# Designing a minibinder against an endoribonuclease L-PSP family protein

The target is an endoribonuclease L-PSP family protein from Gammaproteobacteria, possibly a single domain of it.

Target sequence: MTTIQRKETSPRMSQAIAVNGFVFLSGQVADHLQGNIQQQTTEVLAKIEKWLAESGSDKSRLISVNIWLSDIEHFNAMNEVYEAWLGNSNQPTRACVQSALADPSYLIEAQAVALSLSA

Starting binder: GLRISGASVFDAEELSDADVDEIVEAFRRAREEGRNLIVLVYFRDPETGEEEPMVVIVKEGKLVGMSEEDFERFLERLRRRR

Predicted starting complex, target first:
């Protein structure tokens, strides 16, 4: 029997779903919306790590990361944080594009898929 | 126990002295062992009430975008947080 485990479910979504050895996260945004791109990126990545850990995974098991930036001019500053966070191994697939986000104060949203540590 | 991973976010007002010791030790280990670490701390300005963020990035044991002097100021502020 396939079991779907859901974390932090609200009327619109679950923050994380674990199923068949995969972990799917909702898109993550920062809590402190007055922060610059590096501060917001750090918060987003910390949230991704939190949901991965709560789902039996970690960033070494990342498969895919999608990144939306409100302004593509933030690309290099965002990457400085992202690359330091990710390290030199286990790079996921990635897309990074410019898009309007749900609030004009969001500078970044990121969404990850990973494999569980036990899979 | 304080969770310190690849990217960690803290409110300085919520940190105990033991938590600060853990953060300081995490930076020392990362720098000595050539590892990566990103810590974002929100300090509260006592006069304005505004949050003042400081992000510290260590990549392969080296500070990124921050001088040693600025790093020591960060550590000192973290120890005296209010």
């Amino acid at each position: 029997m396939t079991t779907i485990q859901r974390k932090e479910t609200s009327p619109r979504m679950s923050q994380a779903i674990a199923v068949n050895g995969f972990v799917f996260l909702s898109g993550q945004v920062a809590d402190h919306l007055q922060g610059n791109i590096q501060q917001q990126t750090t918060e987003v990545l910390a949230k991704i790590e939190k949901w991965l850990a709560e789902s039996g995974s970690d960033k070494s098991r990342l498969i895919s990361v999608n990144i939306w930036l409100s302004d593509i001019e933030h690309f290099n500053a965002m990457n400085e944080v992202y690359e330091a966070w990710l390290g030199n191994s286990n790079q996921p697939t990635r897309a990074c594009v410019q898009s309007a986000l749900a609030d004009p104060s969001y500078l970044i949203e990121a969404q990850a898929v990973a494999l569980s540590l036990s899979a | 126990g304080l969770r310190i991973s690849g990217a960690s976010v803290f409110d300085a007002e919520e940190l105990s002295d033991a938590d600060v010791d853990e953060i300081v030790e995490a930076f020392r280990r990362a720098r000595e062992e050539g590892r990566n670490l990103i810590v974002l701390v929100y300090f509260r300005d006592p006069e304005t009430g505004e949050e003042e963020p400081m992000v510290v990035i260590v990549k392969e044991g080296k500070l990124v975008g921050m001088s040693e002097e600025d790093f020591e100021r960060f550590l000192e502020r973290l120890r005296r947080r209010r």

Every structure described here, and every gain, loss or tie in binding, is a computational estimate rather than a measurement.

## The first strand and the loop before it

Problem 1: The starting binder is the running best. Does the loop mutation G6H reduce its predicted binding to the target?

Solution: No, predicted binding holds. The binder's His6 keeps glycine's backbone hydrogen bond to target Glu49 and adds a side chain that rests against target Lys59. The added contact brings no clear benefit, so the mutation is not kept.

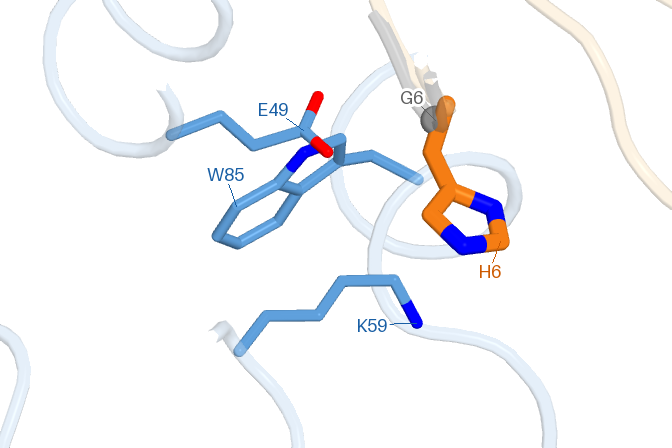
G6H beside target Glu49, Lys59 and Trp85, with the old residue in gray, the new one in orange and the target's residues in blue. The close-ups each come from a single predicted structure, whose polar contacts are dashed; some don't hold up in repeat predictions, and the text doesn't count them.

Problem 2: True or false: with A7S in the first strand, the binder is predicted to bind less well than the running best.

Solution: True, by a wide margin. The binder's Ala7 sets its methyl group against target Leu45 and Ala46. Serine touches target Trp85 instead and keeps the backbone hydrogen bond to target Glu49, but binder Ser5 and Gly6 lose theirs to that glutamate. A hydroxyl probably suits this nonpolar spot poorly.

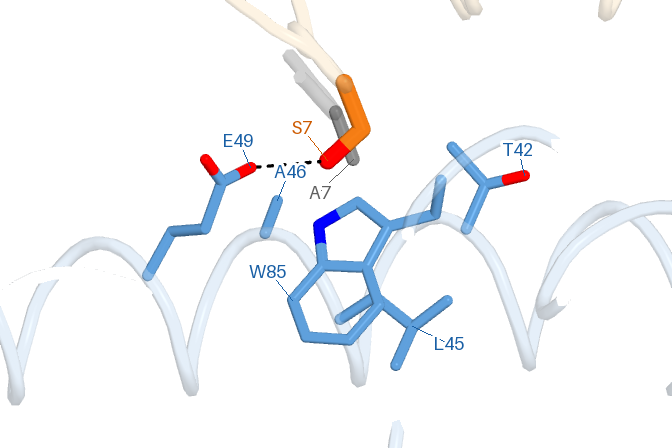
A7S with target Leu45, Ala46, Glu49 and Trp85.

Problem 3: If V9H is made further along that strand, would you expect a stronger or weaker binder?

Solution: Weaker, in the prediction. The binder's Val9 lies against target Thr42 and Glu43, whereas histidine only grazes target Ala46. Binder Tyr42 also stops packing against target Glu43, and new contacts with target Gln39 do not compensate. Compact, strand-favoring valine seems the better fit.

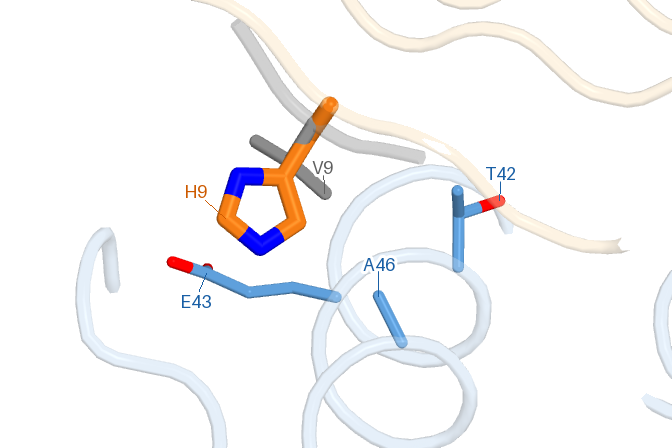
V9H with target Thr42, Glu43 and Ala46.

## Across the binder's strands

Problem 4: Does A7P, together with L40K in the second strand, reduce predicted binding?

Solution: Yes, sharply, and no reliable bound arrangement emerges. Proline lacks the amide hydrogen that binder Ala7 probably offers target Glu49, while lysine puts a charge where binder Leu40 covers target Gln39 and Thr42. Either could be responsible.

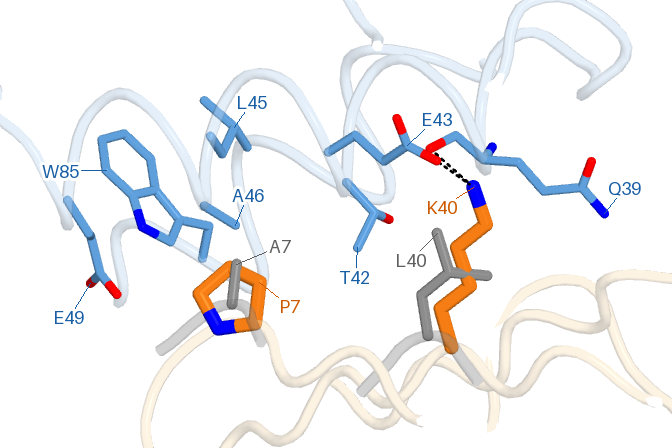
A7P and L40K with target Gln39, Thr42, Leu45, Ala46 and Glu49.

Problem 5: True or false: with I38S and Y42Q in the second strand, predicted binding falls below that of the running best.

Solution: True; it falls far below, and the binder's placement becomes uncertain. Binder Ile38 normally covers target Thr42, Val81, Ala84 and Trp85, a largely hydrophobic patch that small, polar serine is unlikely to fill. Y42Q also removes the ring lying against target His32 and Glu43, so the blame cannot be divided.

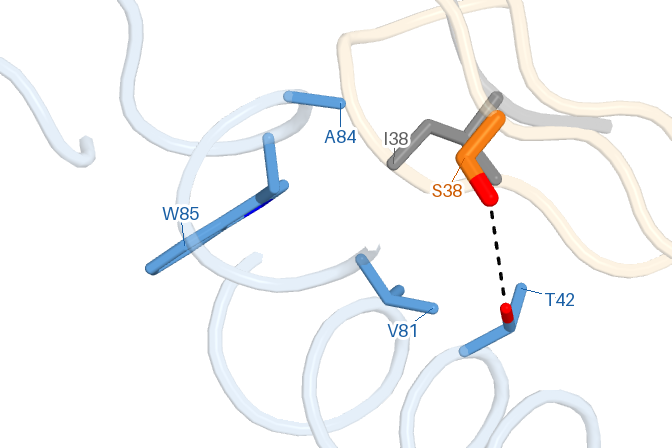
I38S with target Thr42, Val81, Ala84 and Trp85.

Problem 6: If E51Y is made in the third strand, would you expect stronger or weaker binding?

Solution: Neither; predicted binding is comparable, and the running best stays. The binder's Glu51 hydrogen-bonds to target His32, while tyrosine finds no lasting partner. Binder Gly6 also loses its bond to target Glu49. Both bonds appear dispensable here.

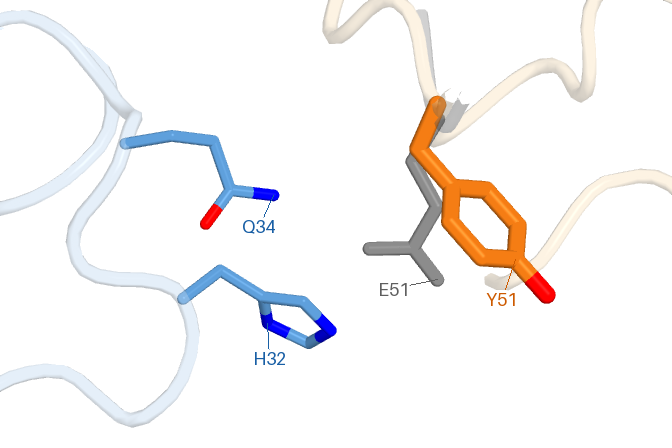
E51Y with target His32 and Gln34.

Problem 7: Does S5N in the early loop, paired with I57F in the third strand, reduce predicted binding?

Solution: Yes, greatly. In the running best, binder Ser5 hydrogen-bonds to target Glu49, and binder Ile57 just reaches target Gln38, Val81 and Ala84. Asparagine may disturb the bond, or phenylalanine may crowd the interface, but the new complex is too uncertain to tell.

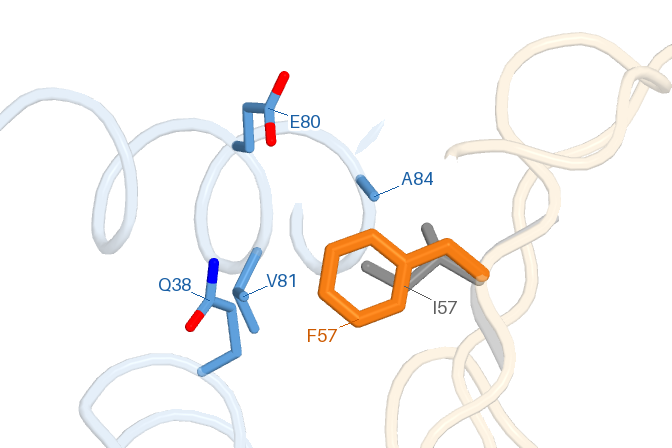
I57F with target Gln38, Glu80, Val81 and Ala84.

Problem 8: True or false: with I38V in the second strand, the modelled binder no longer binds as well as the running best.

Solution: False; it is predicted to bind better and becomes the running best. One carbon smaller, binder Val38 still meets target Thr42, Ala84 and Trp85 but gives up target Val81. Binder Ile57 takes over that contact, and binder Val55 settles against target Gln39. Trimming the side chain while keeping it nonpolar may let the third strand sit closer.

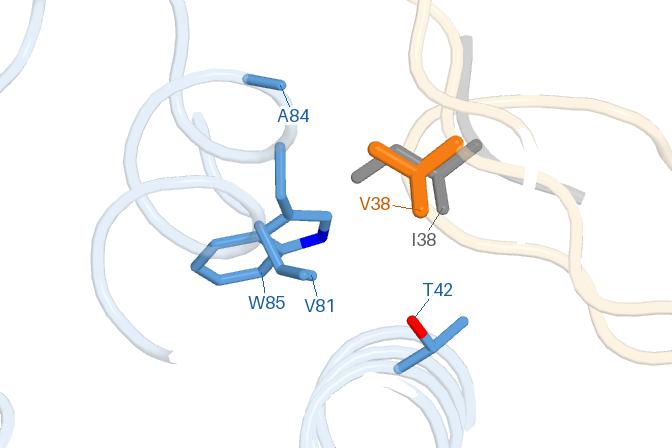
I38V with target Thr42, Val81, Ala84 and Trp85.

Problem 9: If V9R and Y42K are made in the first and second strands, would you expect a stronger or weaker binder?

Solution: Much weaker by prediction, with no trustworthy docking position. Binder Val9 and Tyr42 both touch target Glu43, so positive charges might look attractive. However, the mutations remove the valine against target Thr42 and the tyrosine that hydrogen-bonds to target Gln39 and Glu43. Flexible, charged chains probably cannot replace that fit.

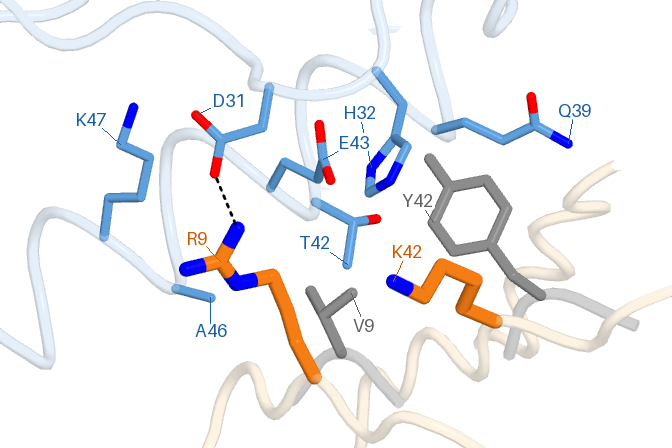
V9R and Y42K with target His32, Gln39, Thr42 and Glu43.

Problem 10: Does R3V near the binder's amino terminus, with I57V in the third strand, reduce predicted binding?

Solution: No, it holds, and neither mutation is kept. Binder position 3 has no stable target contact in either form. Binder Val57 only skims target Val81, a loss perhaps offset as binder Tyr42 gains a hydrogen bond to target His32 and binder Val55 reaches target Gln38.

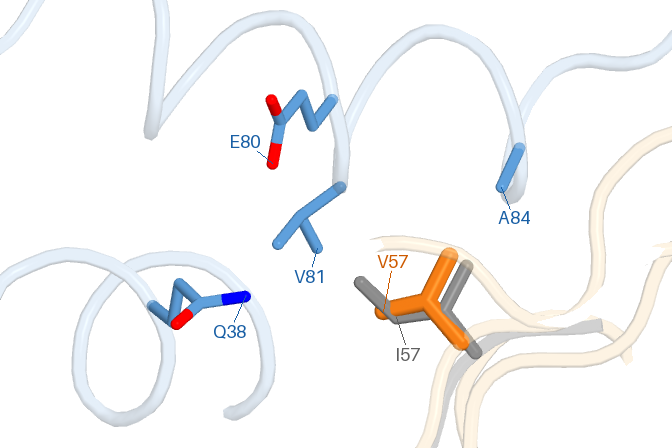
I57V with target Gln38, Glu80, Val81 and Ala84.

Problem 11: True or false: with G6H in the early loop and V55L in the third strand, predicted binding drops below that of the running best.

Solution: False; predicted binding improves, and both mutations join I38V in the running best. Binder His6 makes a backbone hydrogen bond to target Glu49 and leans on target Lys59. The longer binder Leu55 trades target Gln39 for Gln38 and Thr42, while binder Ile57 and Lys59 lose their packing on target Val81 and Ala84, respectively. The earlier tie for G6H points toward leucine or the combination, but V55L is not tested alone.

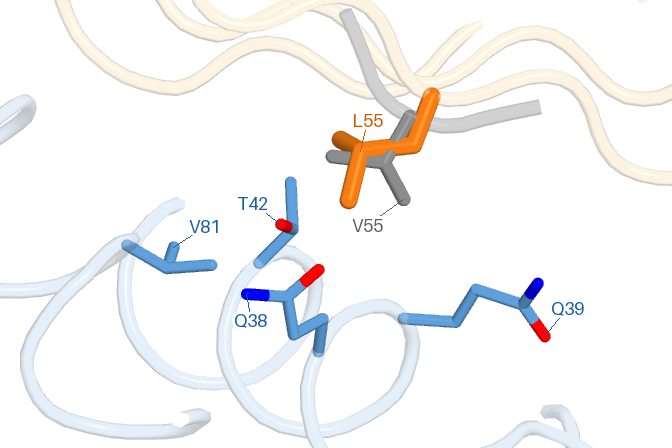
V55L with target Gln38, Gln39, Thr42 and Val81.

Problem 12: If D11N is made in the first strand, would you expect stronger or weaker binding?

Solution: Neither; the prediction is about the same, and Asp11 stays in the binder. Neither side chain engages the target consistently, which probably explains why removing the charge matters little.

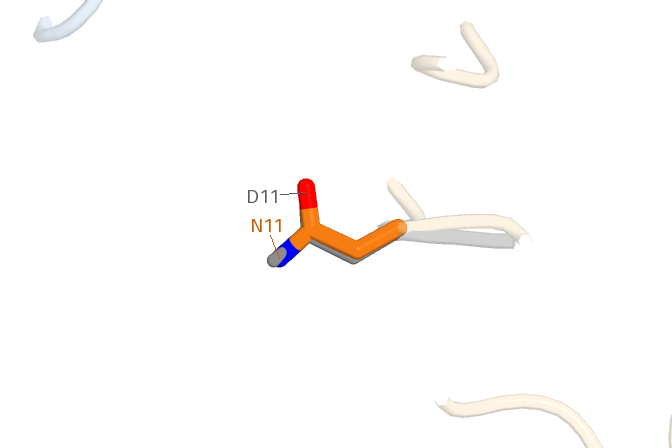
D11N, with no target residue near enough to draw.

Problem 13: Does S8K in the first strand, with L55I in the third, reduce predicted binding?

Solution: Yes, severely. Binder position 8 hardly reaches target Thr42 before or after. Binder Ile55 keeps target Gln38 but loses Thr42. The early loop also rearranges: binder Ser5 leaves target Glu49 for target Lys59 and Trp85, and binder His6 bonds to that glutamate through its side chain instead of its backbone. Isoleucine's different branching or the new lysine could be the cause.

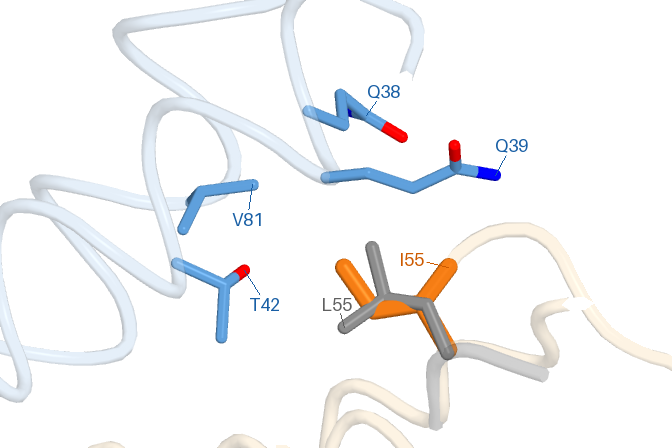
L55I with target Gln38, Gln39, Thr42 and Val81.

## The flanking loops

Problem 14: True or false: with the loop mutations H6L and E60L, the binder is predicted to bind less well than the running best.

Solution: True. Binder Leu6 still touches target Lys59, but the backbone hydrogen bond to target Glu49 disappears. Binder position 60 stays at the fringe of target Asn88. The visible loss is at position 6, although making either polar loop residue hydrophobic could carry a cost.

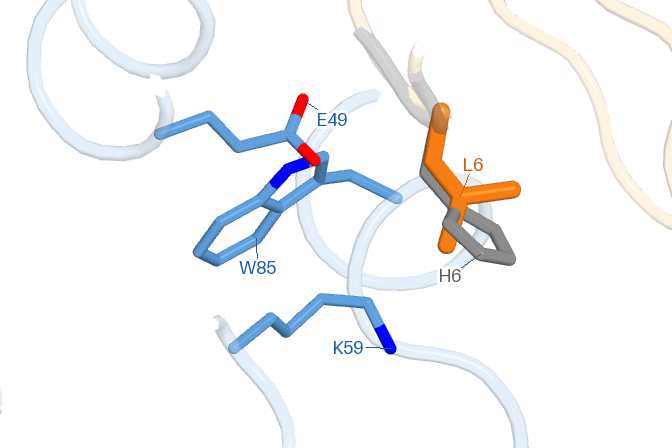
H6L with target Glu49, Lys59 and Trp85.

Problem 15: If S5H and K59Y are made in the binder's loops, would you expect a stronger or weaker binder?

Solution: Weaker, as computed. Binder Ser5's hydrogen bond to target Glu49 becomes simple packing with histidine. Binder Lys59's salt bridge to target Glu83 gives way to a tyrosine lying against target Glu83 and Ala84. Both acidic groups lose a polar partner, a plausible reason for the decline.

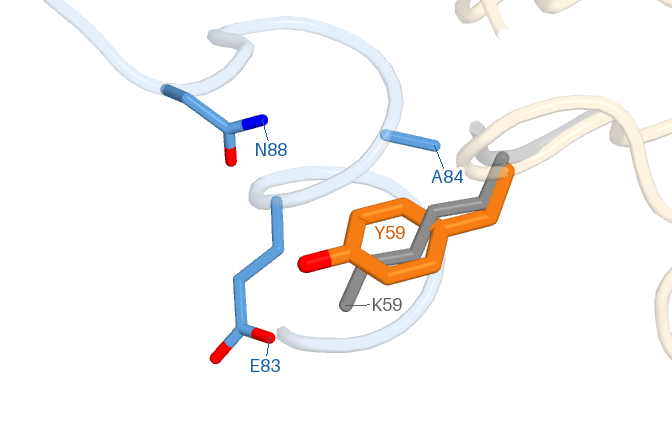
Binder K59Y with target Glu83, Ala84 and Asn88.

## Strand side chains facing the target's helices

Problem 16: Does A7Q in the first strand reduce predicted binding?

Solution: Yes, it does. Binder Ala7 nestles against target Leu45, Ala46 and Trp85, with its backbone bonded to target Glu49. Glutamine holds none of these contacts, and binder Ser5 and His6 lose their hydrogen bonds too. It is probably too long and polar for this niche.

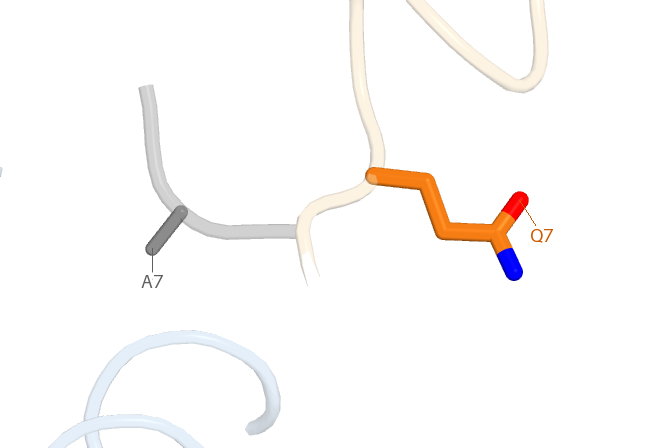
A7Q, with the old binder overlaid on the new pose and no target residues drawn.

Problem 17: True or false: with F27L in the first helix and V38I in the second strand, predicted binding falls short of the running best.

Solution: False; predicted binding improves, and both mutations enter the running best. The restored binder Ile38 adds target Val81 and Trp85 to valine's contacts with Thr42 and Ala84. Binder His6 gains a side-chain hydrogen bond to target Glu49 as binder Ser5 loses its own. Binder position 27 has no lasting target contact, so any effect is presumably indirect. Valine's earlier advantage may depend on its neighbors, or F27L may supply this gain.

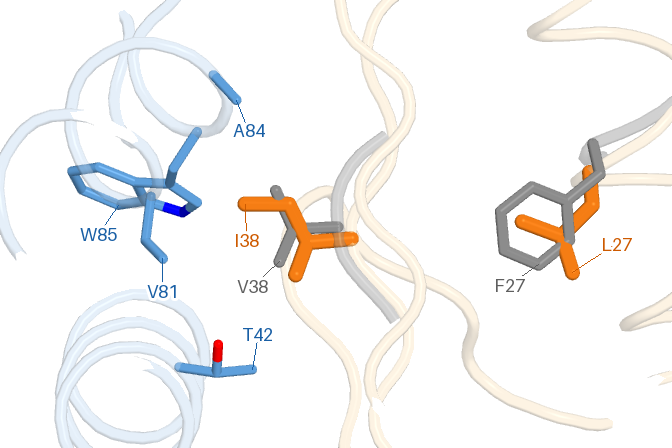
V38I and F27L with target Thr42, Val81, Ala84 and Trp85.

Problem 18: If A7I and L40V are made in the first and second strands, would you expect stronger or weaker binding?

Solution: Far weaker, in the prediction. Binder Ile7 spreads over target Thr42, Leu45, Ala46, Glu49 and Trp85, but lacks alanine's backbone hydrogen bond to that glutamate, and binder His6 loses its side-chain bond there. The shorter binder Val40 keeps target Thr42 but loses Gln39. Wider contact at position 7 apparently cannot repay these losses.

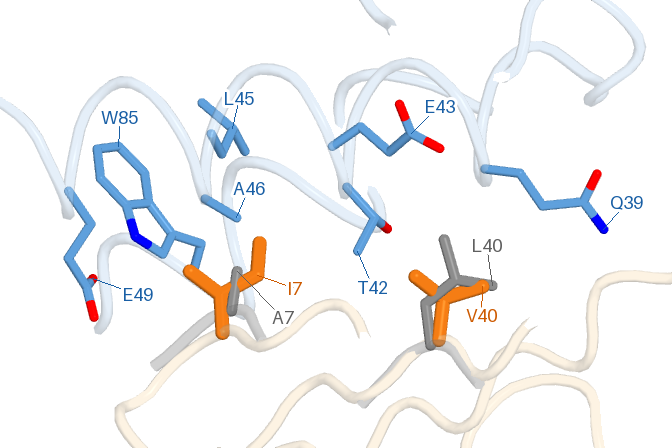
A7I and L40V with target Gln39, Thr42, Leu45, Ala46, Glu49 and Trp85.

Problem 19: Does R3W near the amino terminus, with V9R in the first strand, reduce predicted binding?

Solution: Yes. Binder Arg3 only brushes target Ala53, and tryptophan finds no steady partner. Binder Arg9 keeps valine's contact with target Glu43 and adds a hydrogen bond to target His32, while binder Ser5 regains its bond to target Glu49. These contacts do not explain the decline.

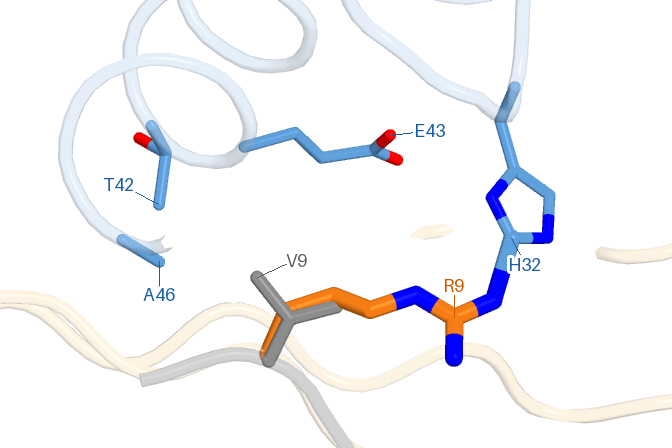
V9R with target His32, Thr42, Glu43 and Ala46.

## The whole interface

The overall best is the design from trial 17, predicted to bind far better than the start, with a confidently modelled interface. It carries G6H, F27L and V55L, with position 38 back at isoleucine.

Final binder: GLRISHASVFDAEELSDADVDEIVEALRRAREEGRNLIVLVYFRDPETGEEEPMLVIVKEGKLVGMSEEDFERFLERLRRRR

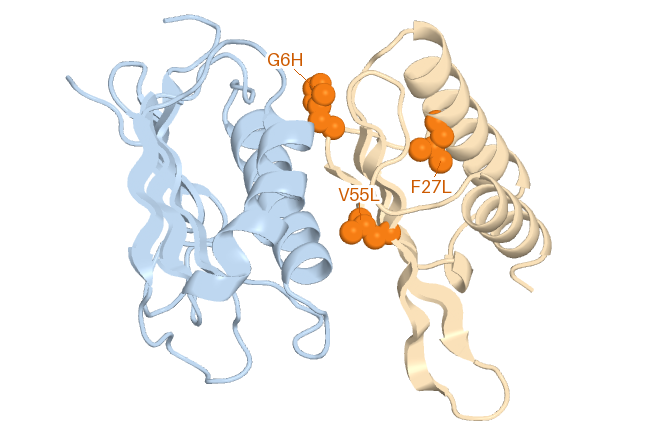
The final complex, with the target in pale blue, the binder in pale orange and side chains that differ from the start as orange spheres.

The predictions favor closely fitted nonpolar side chains on the binder's strands, laid against the target's helices. Binder position 38 suits isoleucine or valine over the patch around target Thr42, Ala84 and Trp85. Leucines at binder positions 40 and 55 cover target Gln38, Gln39 and Thr42, while binder Val9 and Tyr42 meet target Glu43. Binder position 7 favors alanine, small enough to sit by target Leu45 and Ala46 while its backbone bonds to target Glu49.

At the edges, the predictions favor polar partners for the target's acids: binder Ser5 or His6 for target Glu49, and binder Lys59 for target Glu83. They disfavor polar, bulky or proline replacements for binder Ala7, and designs that add positive charge at positions 8, 9, 40 or 42 all fare worse. The evidence is most direct for binder Ala7, Val9 and position 38, since most of the other preferences rest on paired mutations.